An exposed strand edge poses a double problem: its backbone needs hydrogen-bond partners in the proper register, while the greasy and charged side chains around it each need suitable neighbours. The site here, on a UbiC transcription regulator-associated domain-containing protein from Collinsella, combined such an edge with adjoining loops.

Target sequence, possibly a single domain: MQATQAIADQTGFAPGDELFAIERIRTIDGEALILDRNFFLASAAEGLTPQIAEASIYNYLENTLGITIAMSKREITGERATDRDRELLDLDDVDYLAVVKSQTFDAQGTMIEYTQSRHRLDHFCFRSTAVRQNV

Starting minibinder, 93 residues: STKEYYFRNEENDITIYIELEKDDDGFEAKIKIKNGNGFIEEIYIKFPADSDDYVKFIKIIIAEIIEYFFEFSDGDVEVDVDPETGDISIEIN

This is the structural model for those sequences.
């Protein structure tokens, strides 16, 4: 898909950038706890499928496509759950979600991915949002 | 109120800089993680003050970030938030 102005404003991609978009719900012990929405620069994600993304996306980018992931920027906020969130996730009486918005950059400084993840607040785990980090 | 923390783990060459701010609108944190080659992560955290759960979440998320990048075990980092002042203290065991 091509990035609209709205997507560009949300993600930091340029309008008209060719993107691969994925949406998924992650379940833990039979509960829907995490809603993900990912955009990938299409030239950086050749052959990416929802199945590959679910298994190990950063392993695919680095080991199959040879992309060096160098840096990420994250914004983590608390947001009240929307009606849409309650339709898609098992939230019980939880009022707030942890919302993670991430930009991932390669070694040349090109943004290759934007992700928004919406997590049930009491099951949030930072590791589940982490880009590969070699220290 | 604003607080700054600087943490370093010599074993993996990671430095974590944390700037915390609390006001009437809520909590903010700016976290920069770097190694000898430069910055590897920038994290901005913002939670509104009207959430009863935000203090609990803030304690957990800051500790998890430090434990992740320093490669520490769960529970090695404790974060406390003063409920009246919003002051945050970070302790590494």
């Amino acid at each position: 898909m091509q990035a609209t102005q709205a997507i560009a404003d949300q993600t930091g991609f340029a309008p008209g950038d060719e993107l691969f978009a994925i949406e998924r719900i992650r379940t833990i012990d039979g509960e829907a706890l995490i809603l993900d929405r990912n955009f990938f620069l299409a030239s950086a994600a050749e052959g990416l499928t929802p199945q590959i993304a679910e298994a190990s996306i950063y392993n695919y980018l680095e080991n199959t496509l040879g992309i060096t992931i160098a840096m990420s920027k994250r914004e983590i906020t608390g947001e009240r759950a929307t009606d849409r969130d309650r339709e898609l996730l098992d939230l019980d009486d939880v009022d707030y979600l942890a919302v993670v918005k991430s930009q991932t950059f390669d070694a040349q400084g090109t943004m290759i991915e934007y992700t928004q993840s919406r997590h049930r607040l009491d099951h949030f785990c930072f590791r589940s949002t982490a880009v590969r980090q070699n220290v | 109120s604003t607080k700054e923390y600087y943490f370093r783990n010599e074993e993996n060459d990671i430095t974590i800089y944390i700037e915390l701010e609390k006001d009437d609108d809520g909590f903010e944190a700016k976290i920069k993680i770097k190694n000898g080659n430069g910055f590897i992560e920038e994290i901005y955290i913002k939670f509104p003050a009207d959430s009863d759960d935000y203090v609990k979440f803030i304690k957990i998320i800051i500790a998890e970030i430090i434990e992740y990048f320093f490669e520490f075990s769960d529970g090695d980092v404790e974060v406390d938030v003063d409920p009246e002042t919003g002051d945050i203290s970070i302790e590494i065991n």

All structures were modelled, so every effect on binding is a prediction and not a measurement.

At the start, the binder's fourth strand paired with target Ser72 through Gly78, and its first helix lay against target Leu121, Phe124 and Phe126. Each candidate was built on and compared with the reference, the best design so far, and its replacements were carried forward only if it became the new reference. Residues belong to the binder unless introduced as the target's.

E41D+K46I, both in the fourth strand, was predicted to be damaging. Asp41 kept the salt bridge to target Arg74 and the hydrogen bond to target Ser72, but the shorter side chain no longer nestled against that serine. Ile46 touched target Glu75 while losing a backbone hydrogen bond to target Gly78. Either loss could have mattered.

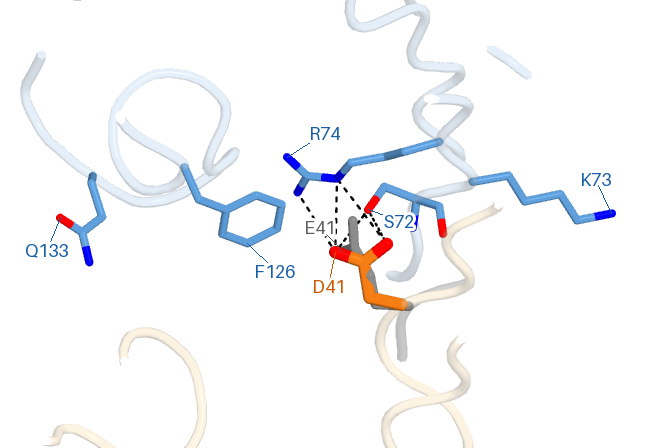
E41D near target Ser72 and Arg74, with the old side chain gray, the new one orange and target residues blue. Dashes in these pictures mark polar contacts in a single prediction; the text goes by what most predictions agree on, which may be fewer bonds.

The helix replacements D53F+F57I made the design more likely to bind, by the model, and this candidate became the reference. Asp53 had only grazed target Leu121, whereas Phe53 lay against it and target Tyr96. Ile57 kept target Phe124 but let go of target Ala98 and Leu121. The binder shifted, giving up some contacts while bringing Ile33, Asn35 and Asn37 to the target loop around Ala130 and Gln133. Redistributing hydrophobic bulk may have allowed this reseating.

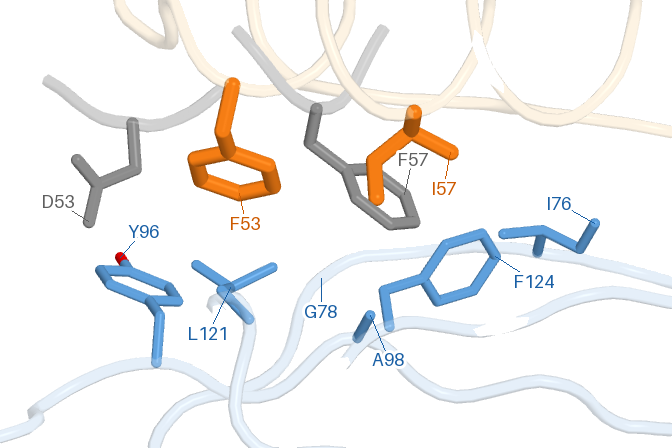
D53F+F57I beside target Tyr96, Ala98, Leu121 and Phe124.

With I40T+E41T in the fourth strand, modelled binding became far less likely. Glu41 had bridged to target Arg74 and hydrogen-bonded to target Ser128, Thr129 and Ala130; short, neutral threonine did neither. Thr40 lost target Met71 and a backbone bond to target Ala70. Strand pairing and the hold on the loop thus eroded together.

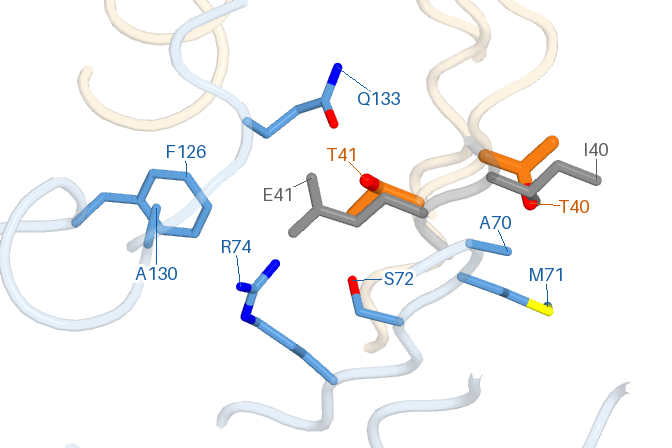
I40T+E41T with target Ala70, Met71, Ser72 and Arg74.

The candidate I57L+F69N changed the helix and was predicted to be damaging. Leu57 regained target Ala98 and Leu121, but small, polar Asn69 scarcely reached target Val131, where Phe69 had rested. Wider contact at position 57 was either unhelpful or outweighed by losing the ring.

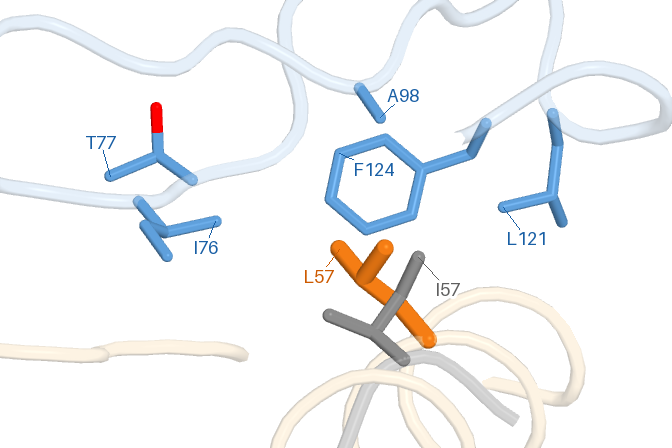
I57L among target Ala98, Leu121 and Phe124.

F39N+I45M, in the fourth strand, was less likely to bind, by the model. Phe39 had spanned target Ile69 through Ser72 and target Thr129, Ala130 and Gln133, whereas Asn39 merely brushed target Ala70 and Met71. Met45 met target Ile76 as isoleucine had, so the missing aromatic surface seemed the likelier cause.

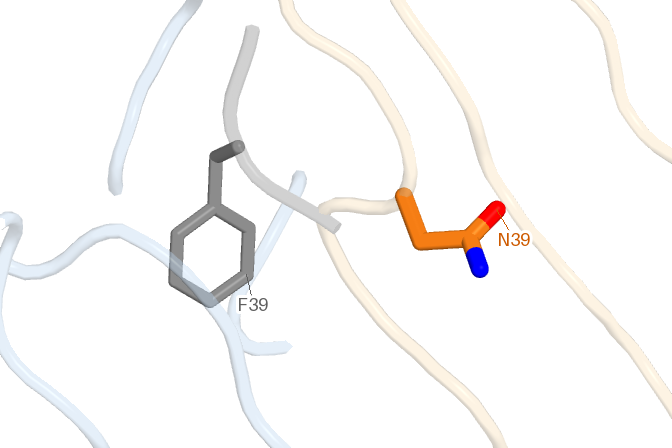
F39N, with the old binder laid onto the new pose and no target residue close enough to draw.

N37K+K56Y, in a loop and the helix respectively, was predicted to be tolerated, leaving the reference in place. Lys37 preserved the hydrogen bond to the backbone of target Gln133, and Tyr56, like lysine, only skimmed target Leu121 and Asp122.

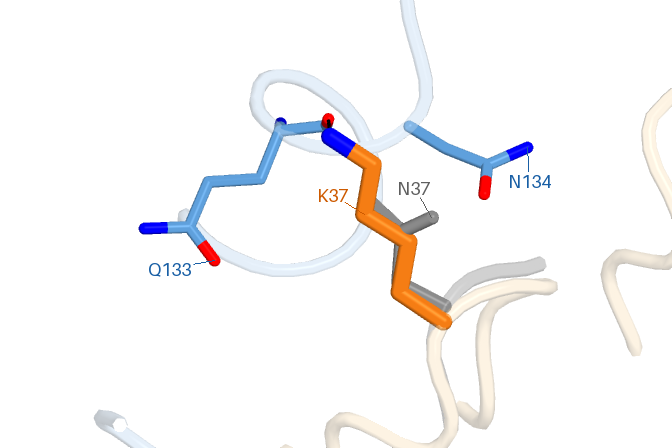
N37K next to target Gln133 and Asn134.

Combining strand and helix replacements in F39Y+Y68L left predicted binding about unchanged. Tyr39 retained most of phenylalanine's packing and added a hydrogen bond to target Ser72, consistent with a ring suiting this spot. Leu68 largely withdrew from target Val131, so a gain and a loss may have cancelled.

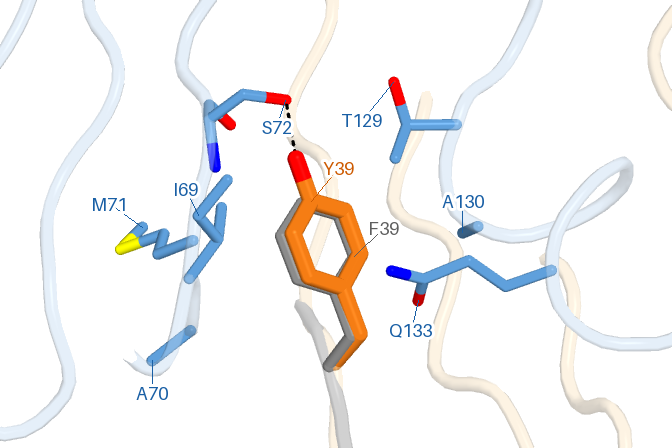
F39Y amid target Ile69, Met71, Ser72, Thr129 and Ala130.

E41K+K56M, again in strand and helix, was predicted to be severely damaging. Lys41 placed a positive charge beside target Arg74, where glutamate had formed a salt bridge, and lost the hydrogen bonds to the target loop. The binder moved, and new contacts, including Met56 against target Leu121, did not compensate. Charge reversal was the most plausible cause.

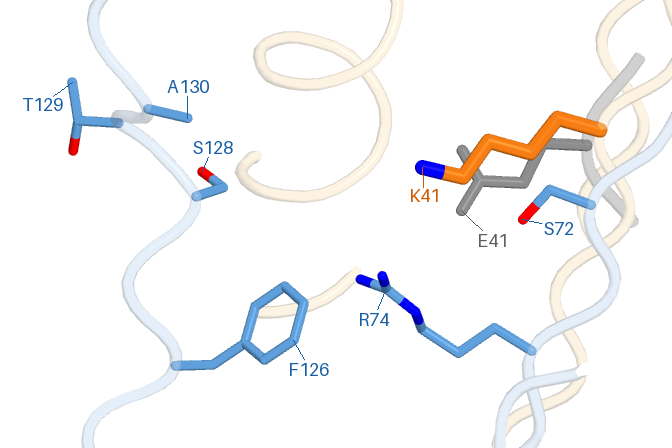
E41K near target Arg74, Ser128, Thr129 and Ala130.

By the model, I14T+K46F, in the second and fourth strands, was less likely to bind. Thr14 lost a faint contact with target Asn134, and Phe46 kept the backbone bond to target Ile76. These local changes explained little, although the binder shifted and Ile33, Asn35 and Asn37 left the target loop.

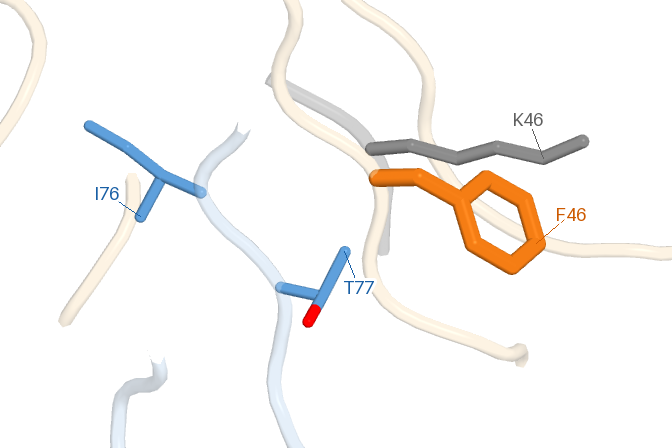
K46F alongside target Ile76 and Thr77.

N35D+I61V, in the third strand and the helix, was predicted to be advantageous and became the reference. Asp35 gave up asparagine's contacts with target Ala130 and Asn134. The smaller Val61 released target Ile76 but held target Phe124 and Phe126. Meanwhile Ile43 reached target Ile76, Ile65 met target Ser128, and Glu41 gained a hydrogen bond to target Thr129. Trimming the helix may have let its neighbours settle, though neither replacement was tested alone.

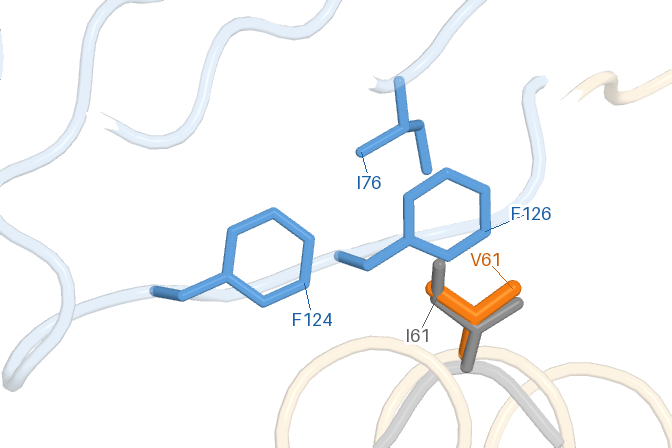
I61V facing target Ile76, Phe124 and Phe126.

I33Y+Y44L, in the third and fourth strands, lowered the modelled likelihood of binding. Unlike isoleucine, Tyr33 reached target Ser128 and Ala130, while Leu44 kept the backbone pairing. However, Glu41 lost its hydrogen bond to target Ser128, and Glu64 its salt bridge to target Arg127. The added ring may have disturbed existing polar contacts.

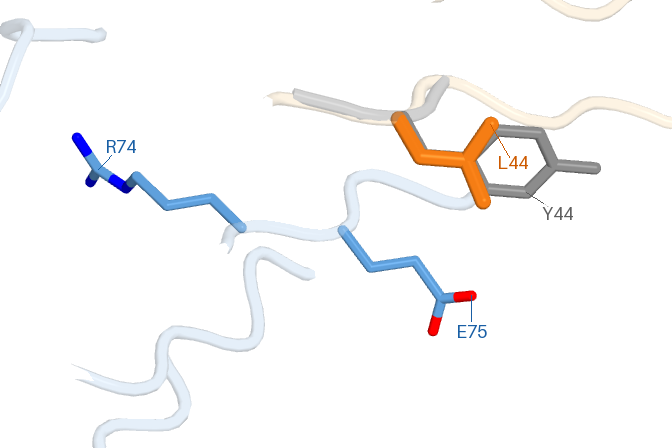
Y44L beside target Arg74 and Glu75.

The strand and helix candidate Y44L+Y68Q was predicted to be damaging. Leu44 again maintained the pairing. Gln68 still touched target Val131 but lost tyrosine's packing on target Ala130 and the hydrogen bond to its backbone, suggesting that a flexible amide substituted poorly for the ring.

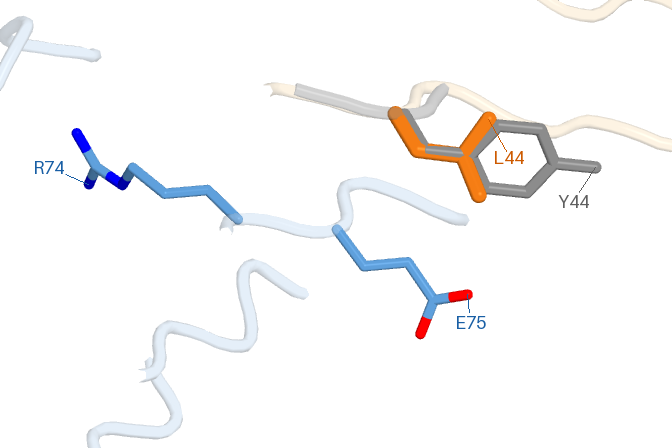
Y44L with target Arg74 and Glu75.

For K46H+I60R, in the fourth strand and the helix, the model found binding about as likely as before. His46 added contacts and hydrogen bonds with target Glu75 and Thr77, and Arg60 lay against target Phe124 as isoleucine had. New hydrogen bonds often just replace bonds to water, which may explain the lack of gain.

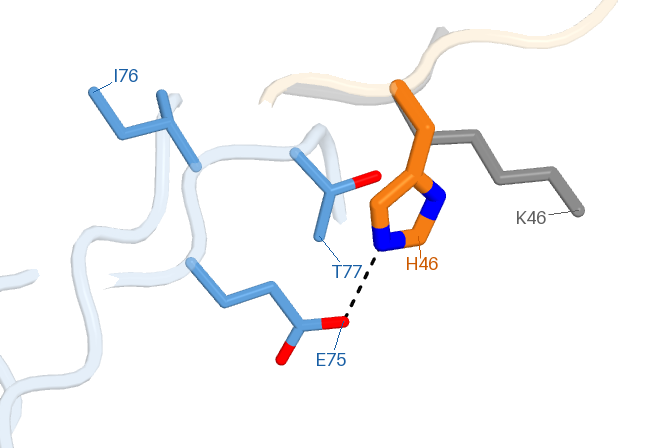
K46H near target Glu75, Ile76 and Thr77.

Y44L+I65L, in strand and helix, was predicted to be tolerated. Leu65 kept target Phe126 while losing target Ser128, and Leu44 preserved the backbone bonds to target Arg74 and Ile76. This pointed toward I33Y and Y68Q as the liabilities in the earlier Y44L candidates.

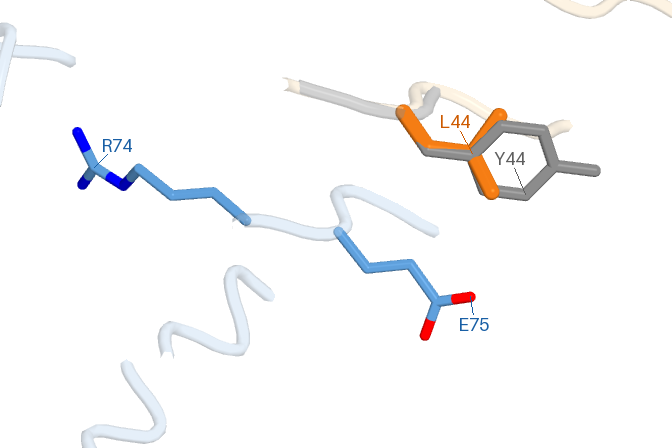
Y44L next to target Arg74 and Glu75.

F53D+D87E, in the helix and sixth strand, made little difference to predicted binding. The restored Asp53 still contacted target Leu121, and position 87 had no lasting target contact with either side chain. The ring at 53 therefore seemed dispensable here, hinting that F57I had mattered more in their joint gain.

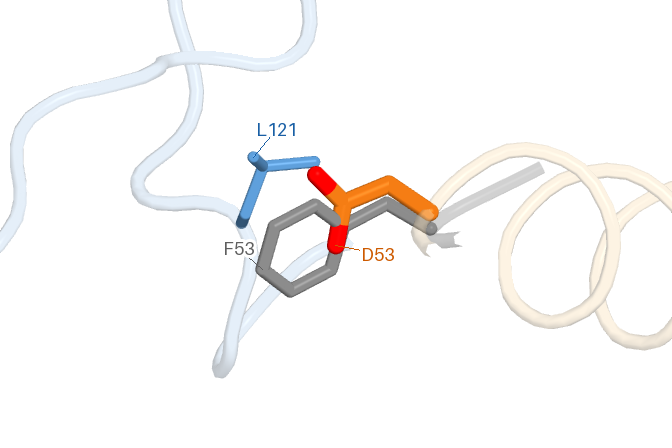
F53D beside target Leu121.

Carrying I40M+V-for-I at helix position 57, written I40M+I57V, the next candidate was less likely to bind, by the model. Met40 kept the strand pairing but lost target Met71, and Val57 fell short of target Leu121. Ile65 and Phe69 also shed contacts with the target loop, so looser packing was a plausible explanation.

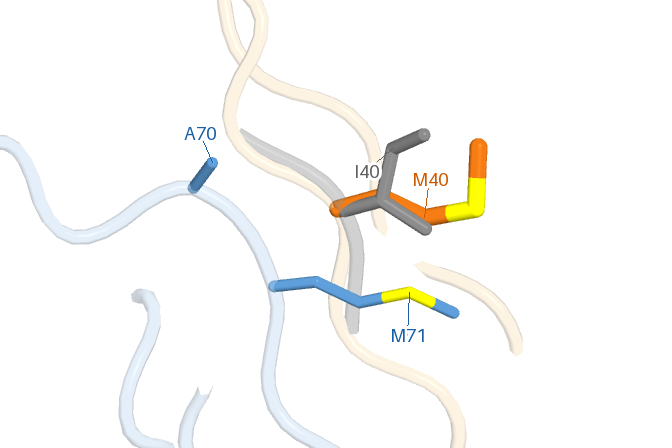
I40M near target Ala70 and Met71.

The fourth-strand replacements E42V+Y44N were predicted to be tolerated. Val42 lost glutamate's contact with target Met71, but the backbone bonds to target Ser72, Arg74 and Ile76 survived. Both positions appeared to work mainly through their backbones.

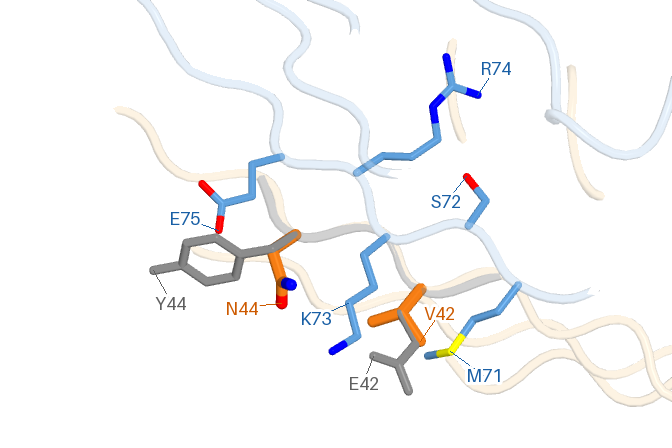
E42V+Y44N along target Met71 through Glu75.

I45D+K46T, in the same strand, was predicted to be severely damaging. Ile45 had rested on target Ile76, and Lys46 had paired with its backbone. The model could not place this candidate reliably, so its contacts were unknown. Forcing a carboxylate against a hydrophobic side chain would be costly, but that remained an inference.

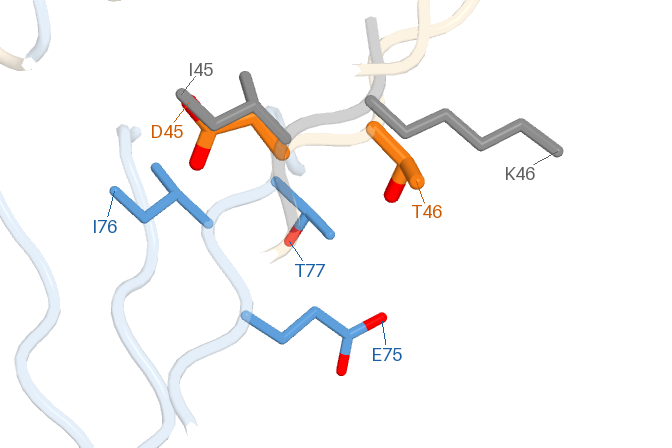
I45D+K46T with target Glu75, Ile76 and Thr77.

The best design overall carried N35D+D53F+F57I+I61V. By the model, it was far more likely to bind than the start, and its interface was confidently predicted.

Its sequence: STKEYYFRNEENDITIYIELEKDDDGFEAKIKIKDGNGFIEEIYIKFPADSDFYVKIIKIVIAEIIEYFFEFSDGDVEVDVDPETGDISIEIN

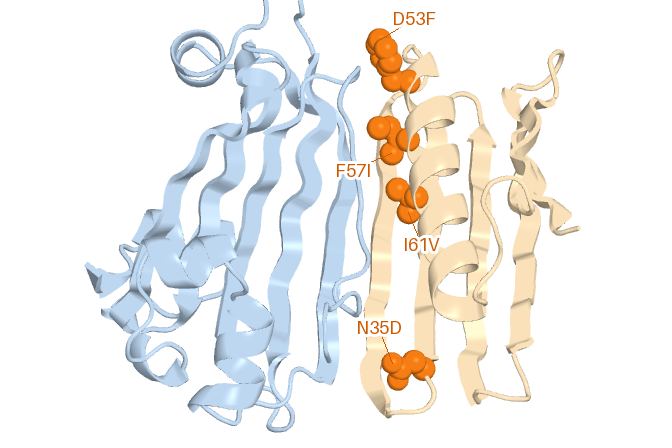
The final complex, with the target pale blue, the binder pale orange and side chains that differ from the start as orange spheres.

The predictions favored a binder whose residues 40, 42, 44 and 46 paired with the target's strand edge, with latitude in the side chains at 42 and 44. Along that strand they favored an aromatic ring at 39, isoleucine at 40, glutamate at 41 to link target Arg74 with the loop, and hydrophobic residues at 43 and 45 against target Ile76. On the helix, they favored Ile57, Val61 and an aliphatic residue at 65 over target Leu121, Phe124 and Phe126, with rings at 68 and 69 near target Ala130, although leucine was once tolerated at 68. Judging from paired replacements, the changes to avoid were a shortened or positive side chain at 41, an acid at 45, and polar amides in place of the rings at 39, 68 and 69.